The target was a DUF3343 domain-containing protein from the Cyanobacteriota/Melainabacteria group: MFNNFRNNEGPQRMRIIITFETTHKVLAAEKALKSAKEKNFRFRPTPTPPGLTDSVCGMALEILNKEQKQLIVDFLTSQQIAPQGVFEVER

The starting binder was an antibody Fv: VH: EVQLVQSGPEVKKPGASIKVSCRASGYNIKYSEITWVRQAPGQGLEWMGWINMSSGKTNSAQKFQGRVTMTTDTSTSTAYMEVRSLRSDDTAVYYCARKRIKDIENPGLDYWGQGTLVTVSS VL: DIVMTQSPLSLPVTLGQPASISCRSSRGLVNSHGFISLNWFQQRPGQSPRRLIHNASTRDSGVPDRFSGSGSRTDFTLKISRVEAEDVGVYYCMQAVEDPFTFGQGTKVEIK

Folding the sequences together gives this model.
């Protein structure tokens, strides 16, 4: 089991934020991720951090299990809901 | 709307210098770099280097180190690229292009300027 | 430096027919986050390059769905399912895994 655990006392924790062009795409992505229950995707809605994207969409999803980054992106792409971008930002 | 607007074409003699500007608008330059790419007539694309628009940090291709200086003016959101000691084989279209630096998919160069033709001839 | 090799370098196509462009890299293009940093660009005559595909297979916004990218590790393909007149130009692959970013030689697509 490969695990790069980091405690909260080290450098600032990093967040993985996936962004979309529109609120409709955020909601579709949320629905698609929830519907794939066997995949156990760990994520939550979050406000889009300022300056990450060019879009006016103020809503994004945060990936809570960082080991799922590629799996989530690949799944959403297969569902025709490809993210606009995938960002690593400091808390 | 995202735009990168470059300075106009120039003709230079060998040994001279050229400074090309690239003004960014329509987006927040935080978390972005401006990358410089050139294209000789009828040839492919050649990466020259980048400048971080917030920090001013740069990295340039080894073949240009010592001849190329990249700078930024954050108050005008403008990147500059200077090539010194010009030779005839520096004749090319010089492009600036944007790269977002926090995007972990690490995609390259999503918006490009219109290009600046620099002709080096005697 | 990572060497990017495209084939063919010249691709005459008939309107409405498919086209396929190959790109090979000298090293794997999976970055430290597990994503493939392979991009495809189109350069129409007299214009700046335009990014079509990033992450090997993800179409940029506004890119027609007749363009698709595929591949893994070192072998990548750009396909045009039905070539249209506006698809004339030179296509480049580019890796963004490490500096210097490197491009393939370009594939010139022409209507025959």
């Amino acid at each position: 089991m490969f695990n790069n655990f980091r405690n909260n006392e080290g450098p600032q924790r990093m967040r993985i934020i996936i962004t979309f062009e529109t609120t409709h795409k955020v909601l579709a992505a949320e629905k698609a991720l929830k519907s794939a229950k066997e995949k156990n995707f760990r994520f939550r809605p979050t406000p889009t951090p300022p300056g990450l994207t060019d879009s006016v969409c103020g809503m994004a999803l945060e990936i809570l299990n960082k080991e799922q980054k590629q799996l989530i992106v690949d799944f959403l792409t297969s569902q025709q809901i490809a993210p606009q971008g995938v960002f690593e930002v400091e808390r | 709307e995202v735009q990168l607007v470059q300075s106009g074409p120039e003709v230079k003699k060998p040994g001279a210098s050229i400074k090309v500007s690239c003004r960014a608008s329509g987006y927040n330059i935080k978390y972005s770099e401006i990358t410089w790419v050139r294209q000789a007539p009828g040839q492919g694309l050649e990466w020259m280097g980048w400048i971080n628009m917030s920090s001013g940090k740069t990295n340039s291709a080894q073949k240009f180190q010592g001849r190329v200086t990249m700078t930024t003016d954050t108050s005008t959101s403008t990147a500059y690229m200077e090539v010194r000691s010009l030779r005839s084989d520096d004749t090319a279209v010089y492009y600036c292009a944007r790269k977002r630096i926090k995007d972990i998919e690490n995609p390259g160069l999503d918006y490009w300027g219109q290009g600046t033709l620099v002709t080096v001839s005697s | 430096d990572i060497v990017m090799t495209q084939s063919p370098l010249s691709l005459p196509v008939t309107l409405g027919q498919p086209a396929s462009i190959s790109c090979r890299s000298s090293r794997g293009l999976v970055n430290s986050h597990g994503f493939i940093s392979l991009n495809w660009f189109q350069q129409r005559p007299g214009q700046s390059p335009r990014r079509l595909i990033h992450n090997a297979s993800t179409r940029d916004s506004g890119v027609p769905d007749r363009f698709s990218g595929s591949g893994s590790r070192t072998d990548f393909t750009l396909k045009i399912s039905r070539v249209e007149a506006e698809d004339v130009g030179v296509y480049y692959c580019m890796q963004a895994v490490e500096d210097p970013f490197t491009f393939g030689q370009g594939t010139k697509v022409e209507i025959k």

The site comprised a helix bearing Lys69, Gln70 and Val73, a strand from Gln84 to Val89, and loop residues including Glu21 and Pro50 to Asp54. Numbering is sequential along each chain; antibody residues are marked heavy or light, and unmarked residues are the target's. All structures and changes in binding were computed, and none was checked by experiment.

## Design 1: heavy D103Y, light F35I

Heavy Asp103, in CDR-H3, lay against Phe87. Light Phe35, in CDR-L1, rested on Lys69, Gln70 and Val73, and its backbone hydrogen-bonded to Gln70. With both swapped, predicted binding was greatly reduced. No reliable pose emerged, and neither swap could be blamed individually.

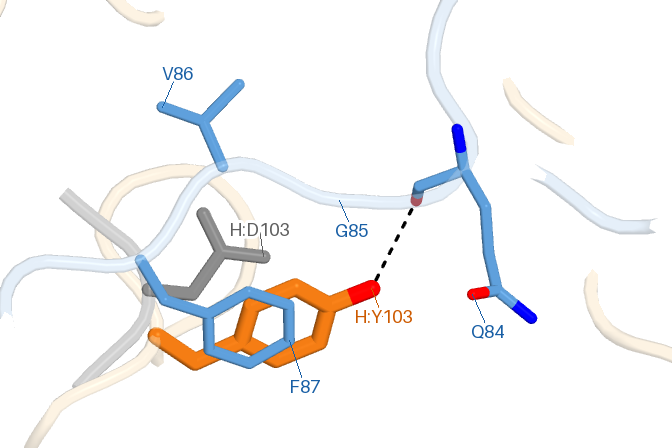
Heavy D103Y near Gln84 to Phe87, with the old side chain gray, the new one orange and target residues blue. Here and below, any dashes link polar atoms that lie close in one sampled model; the text counts only contacts that most of the models share.

## Design 2: light F35L

Leucine alone replaced the light Phe35 ring on the helix. The design ranked far lower and could not be placed with confidence. Both leucine and isoleucine are hydrophobic, so the helix probably required the ring's broad, flat surface.

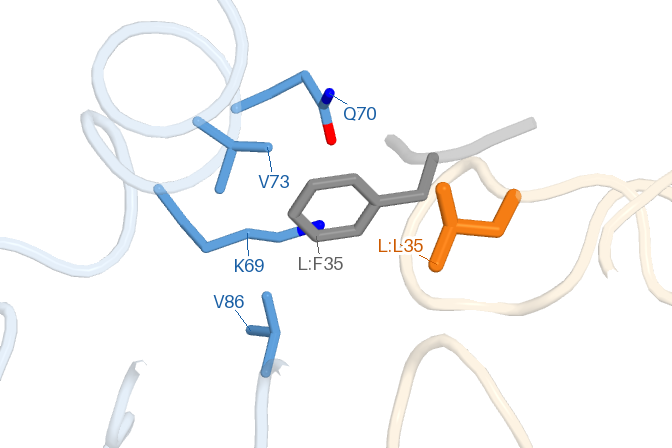
Light F35L beside Lys69, Gln70, Val73 and Val86.

## Design 3: heavy R100K, light H33I

Heavy Arg100, in CDR-H3, formed a salt bridge with Asp54, touched Thr53 and hydrogen-bonded to the Leu52 backbone. Light His33, in CDR-L1, hydrogen-bonded to Lys69. The calculation strongly disfavored the pair and gave no dependable pose. Lysine retained the charge with fewer hydrogen-bond donors, while isoleucine's side chain had none; either loss might have mattered.

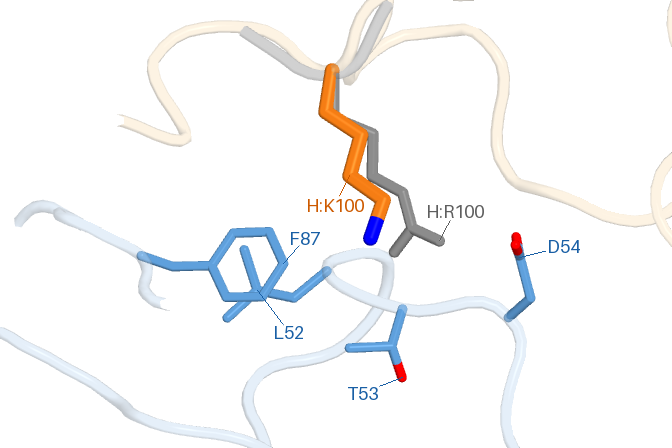
Heavy R100K, laid onto the earlier pose, with Leu52, Thr53, Asp54 and Phe87.

## Design 4: heavy K102A

Heavy Lys102, in CDR-H3, paired with Glu88 through a backbone hydrogen bond. Predicted binding was essentially unchanged by alanine, and the starting sequence remained the working design. Alanine kept that bond and touched Phe87, while some contacts elsewhere rearranged. The main chain apparently mattered more here than the charge.

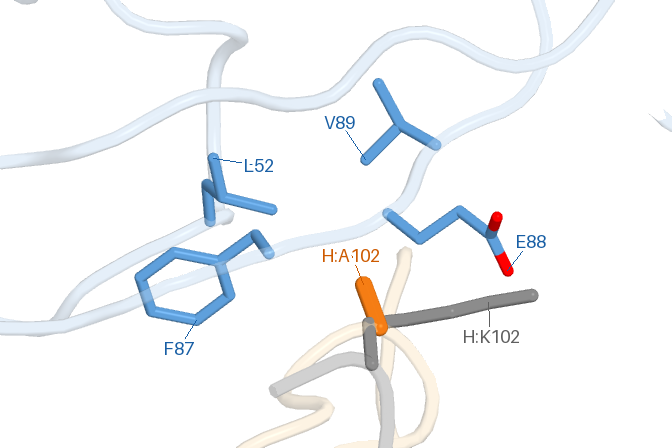
Heavy K102A among Leu52, Phe87, Glu88 and Val89.

## Design 5: heavy D103L

Leucine took the place of heavy Asp103 against Phe87. This design ranked about level and was not kept. Leucine reached Gly85 as well, but the pose shifted and light Phe35 lost its packing with Gln70, perhaps offsetting any benefit.

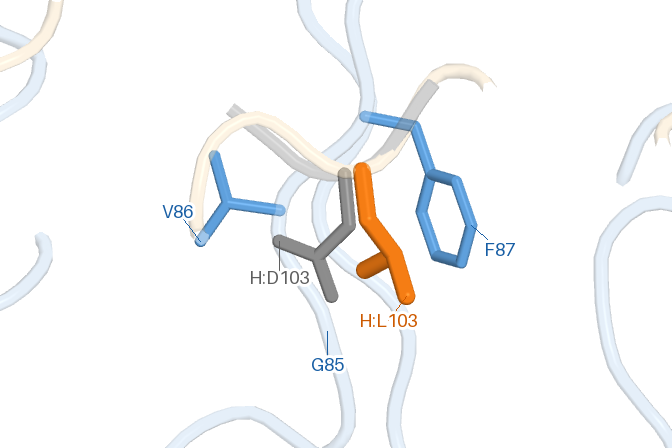
Heavy D103L beside Gly85, Val86 and Phe87.

## Design 6: heavy R100Y, light H33L

Tyrosine replaced heavy Arg100 at the Leu52–Asp54 loop, and leucine replaced light His33 at Lys69. Predicted binding fell sharply, and the pose became uncertain. As in design 3, polar contacts were disturbed on both chains, so the causes could not be separated.

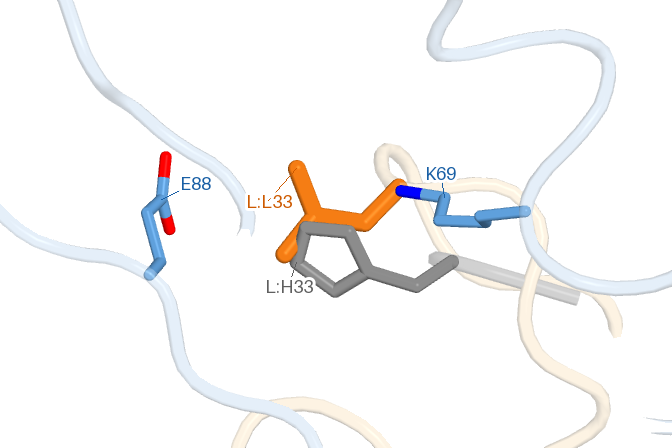
Light H33L with Lys69 and Glu88.

## Design 7: heavy E105W

Heavy Glu105, in CDR-H3, touched only Val86. Tryptophan greatly improved predicted binding, and this became the working design. Its indole spread across Val73, Pro83, Gln84, Gly85 and Val86, and heavy Asn106 gained a hydrogen bond to the Gln84 backbone. An aromatic ring probably suited this largely nonpolar patch between helix and strand better than a carboxylate, which is costly to strip of water.

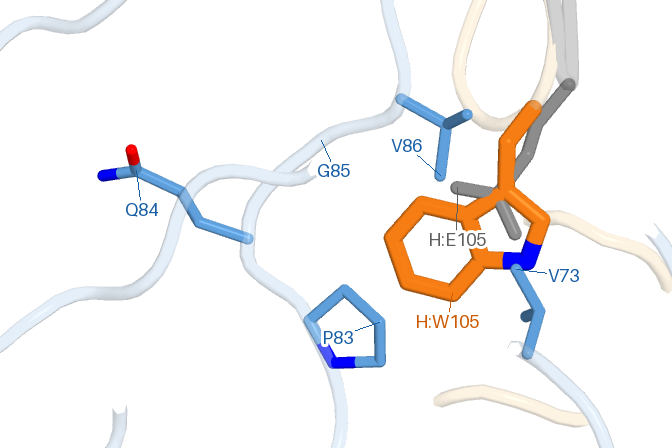
Heavy E105W with Val73 and Pro83 to Val86.

## Design 8: heavy I104R

Heavy Ile104, in CDR-H3, sat against Lys69 and Val86 and shared a backbone hydrogen bond with Val86. Arginine was heavily disfavored by the calculation, leaving no trustworthy pose. A long, positive side chain presumably fitted poorly between a valine and a like-charged lysine.

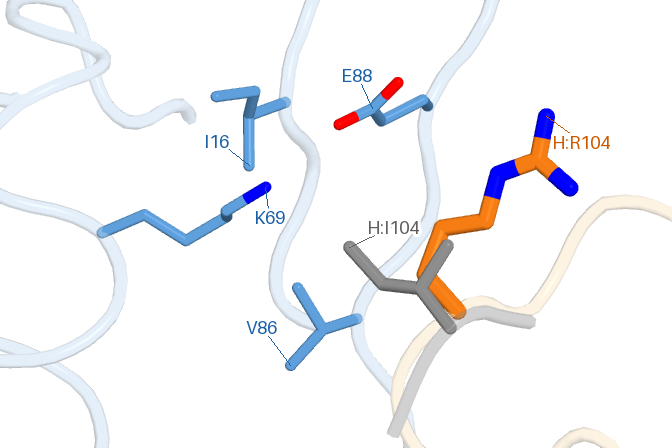
Heavy I104R among Ile16, Lys69, Val86 and Glu88.

## Design 9: heavy Y31I, heavy Y111N

Heavy Tyr31, in CDR-H1, covered Pro50 and Gly51, while heavy Tyr111, in CDR-H3, only grazed Asp54. The double swap left the ranking about where it was and was set aside. Heavy Ile31 lay along Gly51 to Asp54, and heavy Asn111 made no lasting contact. Neither ring appeared essential, although opposing effects could have cancelled.

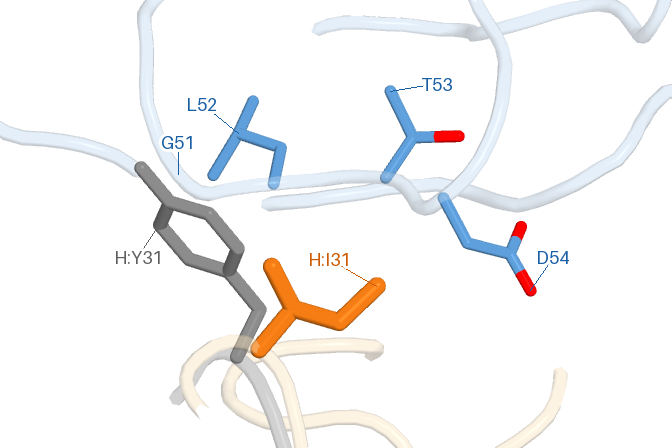
Heavy Y31I along Gly51 to Asp54, with the old binder laid onto the new pose.

## Design 10: heavy I101R, light S61A

Heavy Ile101, in CDR-H3, brushed Phe87, and light Ser61, in CDR-L2, hydrogen-bonded to Glu21. Predicted binding hardly moved, so design 7 remained the working design. Arginine likewise only brushed Phe87, and alanine lost Glu21. Hydrogen bonds from heavy Lys102 and heavy Asn106 also disappeared, while heavy Tyr31 gained contact with Thr53 and Asp54. Both swapped positions seemed peripheral.

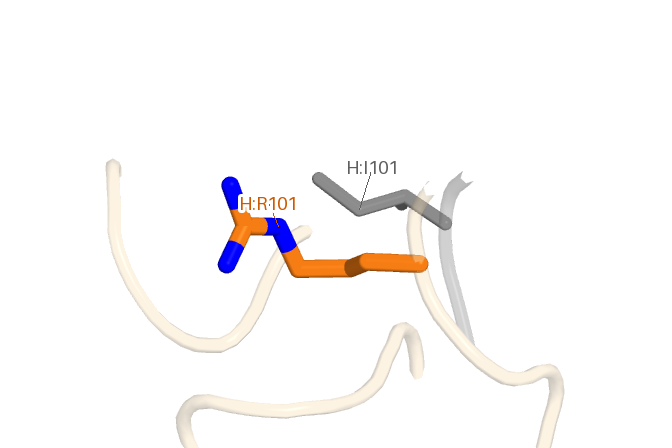
Heavy I101R, with no target residue near enough to be drawn.

## Design 11: heavy D103N

Heavy Asp103, still against Phe87, became its uncharged amide counterpart. The design ranked higher and became the working design. Asparagine touched the same ring, and heavy Arg100 lost a contact with it, so the contacts did not explain the gain. Shedding charge beside Phe87 may have helped, but leucine had done so without benefit, suggesting that shape or polarity also counted.

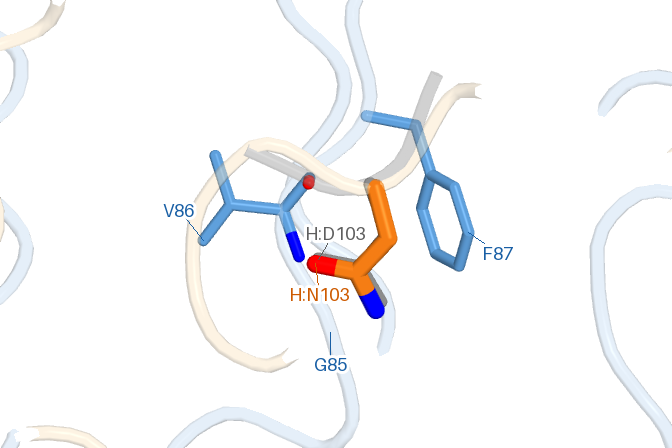
Heavy D103N beside Gly85, Val86 and Phe87.

## Design 12: heavy W105Y

Heavy Trp105 spanned Val73 and Pro83 to Val86. With tyrosine, predicted binding was about the same, and the working design stood. The smaller ring touched only Val73 and Val86, suggesting that covering these valines supplied most of the benefit.

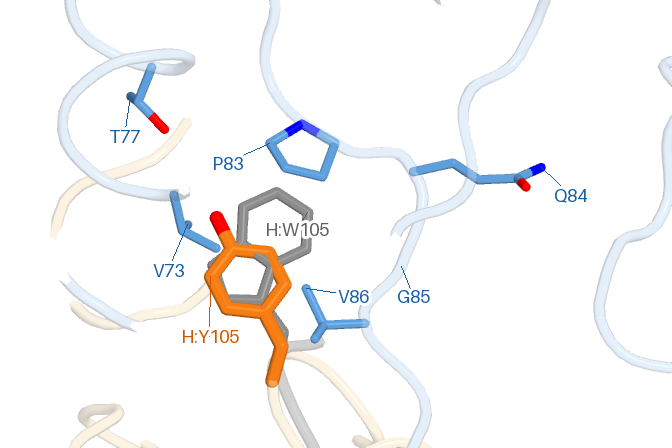
Heavy W105Y with Val73, Thr77 and Pro83 to Val86.

## Design 13: heavy R100H, heavy W105Y

Heavy Arg100 now hydrogen-bonded to the Gly51 and Leu52 backbones and paired with Asp54; heavy Trp105 covered the patch around Val73 and Val86. The calculation favored the combination, which became the working design. Histidine gave up the salt bridge and the Gly51 bond, kept the Leu52 bond and packed against Phe87, while tyrosine again covered the valines. Since W105Y alone had been neutral, histidine was the likely source of the gain, at least alongside tyrosine. Its compact, polar ring may have served both loop and strand.

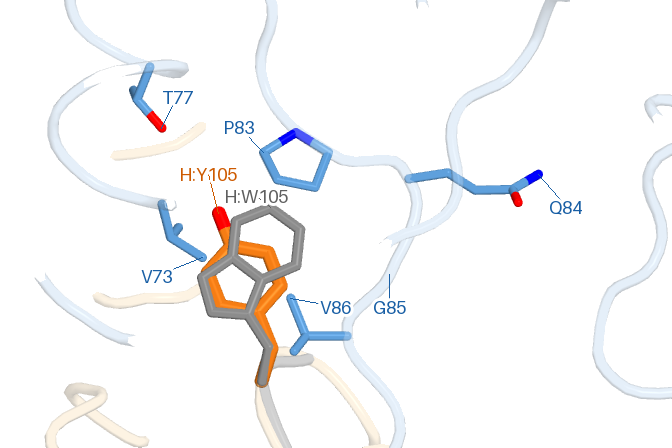
Heavy W105Y in this double swap, with Val73, Thr77 and Pro83 to Val86.

## Design 14: light H33I

Light His33, by now simply packed against Lys69, was swapped alone for isoleucine. Predicted binding was much reduced. Isoleucine still touched Lys69, but light Phe35 no longer did, a small change for so large a penalty. Histidine's flat, polar ring may have suited the lysine and helped position its neighbor. Losing it could also have accounted for designs 3 and 6.

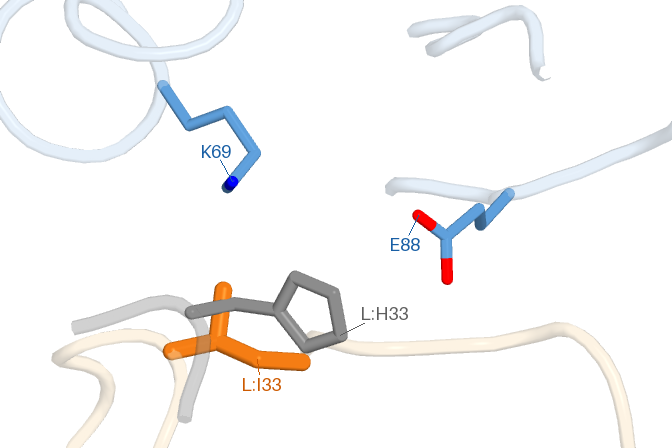
Light H33I with Lys69 and Glu88.

## Design 15: heavy H100G

Heavy His100 linked the Leu52 backbone to Phe87. With glycine the design ranked lower, and the swap was dropped. Glycine made no persistent contact, and heavy Lys102 lost its packing with Val89. Removing the side chain probably broke the link and loosened CDR-H3.

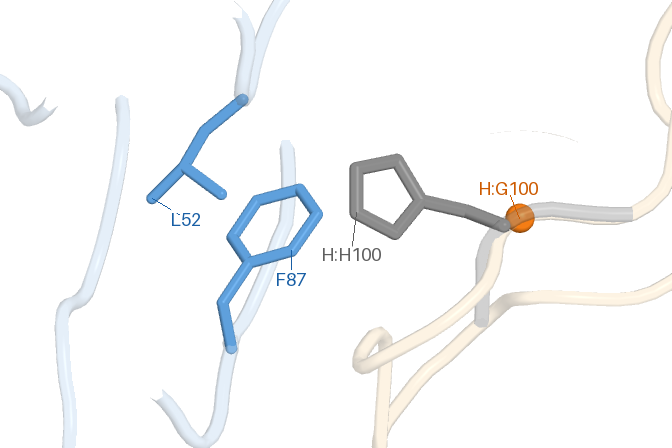
Heavy H100G with Leu52 and Phe87.

## What the predictions favored

Design 13 was the best overall, carrying heavy R100H, D103N and E105Y. It ranked far above the start and had a confidently modelled interface.

Its sequence was: VH: EVQLVQSGPEVKKPGASIKVSCRASGYNIKYSEITWVRQAPGQGLEWMGWINMSSGKTNSAQKFQGRVTMTTDTSTSTAYMEVRSLRSDDTAVYYCARKHIKNIYNPGLDYWGQGTLVTVSS VL: DIVMTQSPLSLPVTLGQPASISCRSSRGLVNSHGFISLNWFQQRPGQSPRRLIHNASTRDSGVPDRFSGSGSRTDFTLKISRVEAEDVGVYYCMQAVEDPFTFGQGTKVEIK

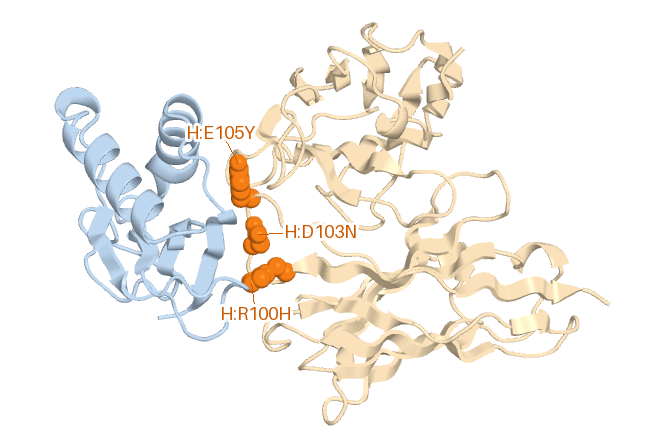
The final complex, with the target pale blue, the binder pale orange and side chains that differ from the start as orange spheres.

CDR-H3 carried the modelled interface, pairing its backbone with Val86 and Glu88 while heavy Arg98 formed a salt bridge with Asp54. The predictions favored tryptophan or tyrosine at heavy 105 over Val73 and Val86, nonpolar isoleucine at heavy 104, a small neutral amide at heavy 103, and a hydrogen-bonding histidine at heavy 100 between Leu52 and Phe87. On the helix, they favored keeping the rings of light His33 and light Phe35. Heavy 31, 101, 102 and 111 and light 61 seemed tolerant of the swaps tried.

The choices to avoid, by these calculations, were aliphatic replacements for either light-chain ring, arginine at heavy 104, acidic side chains at heavy 103 and 105, and glycine at heavy 100.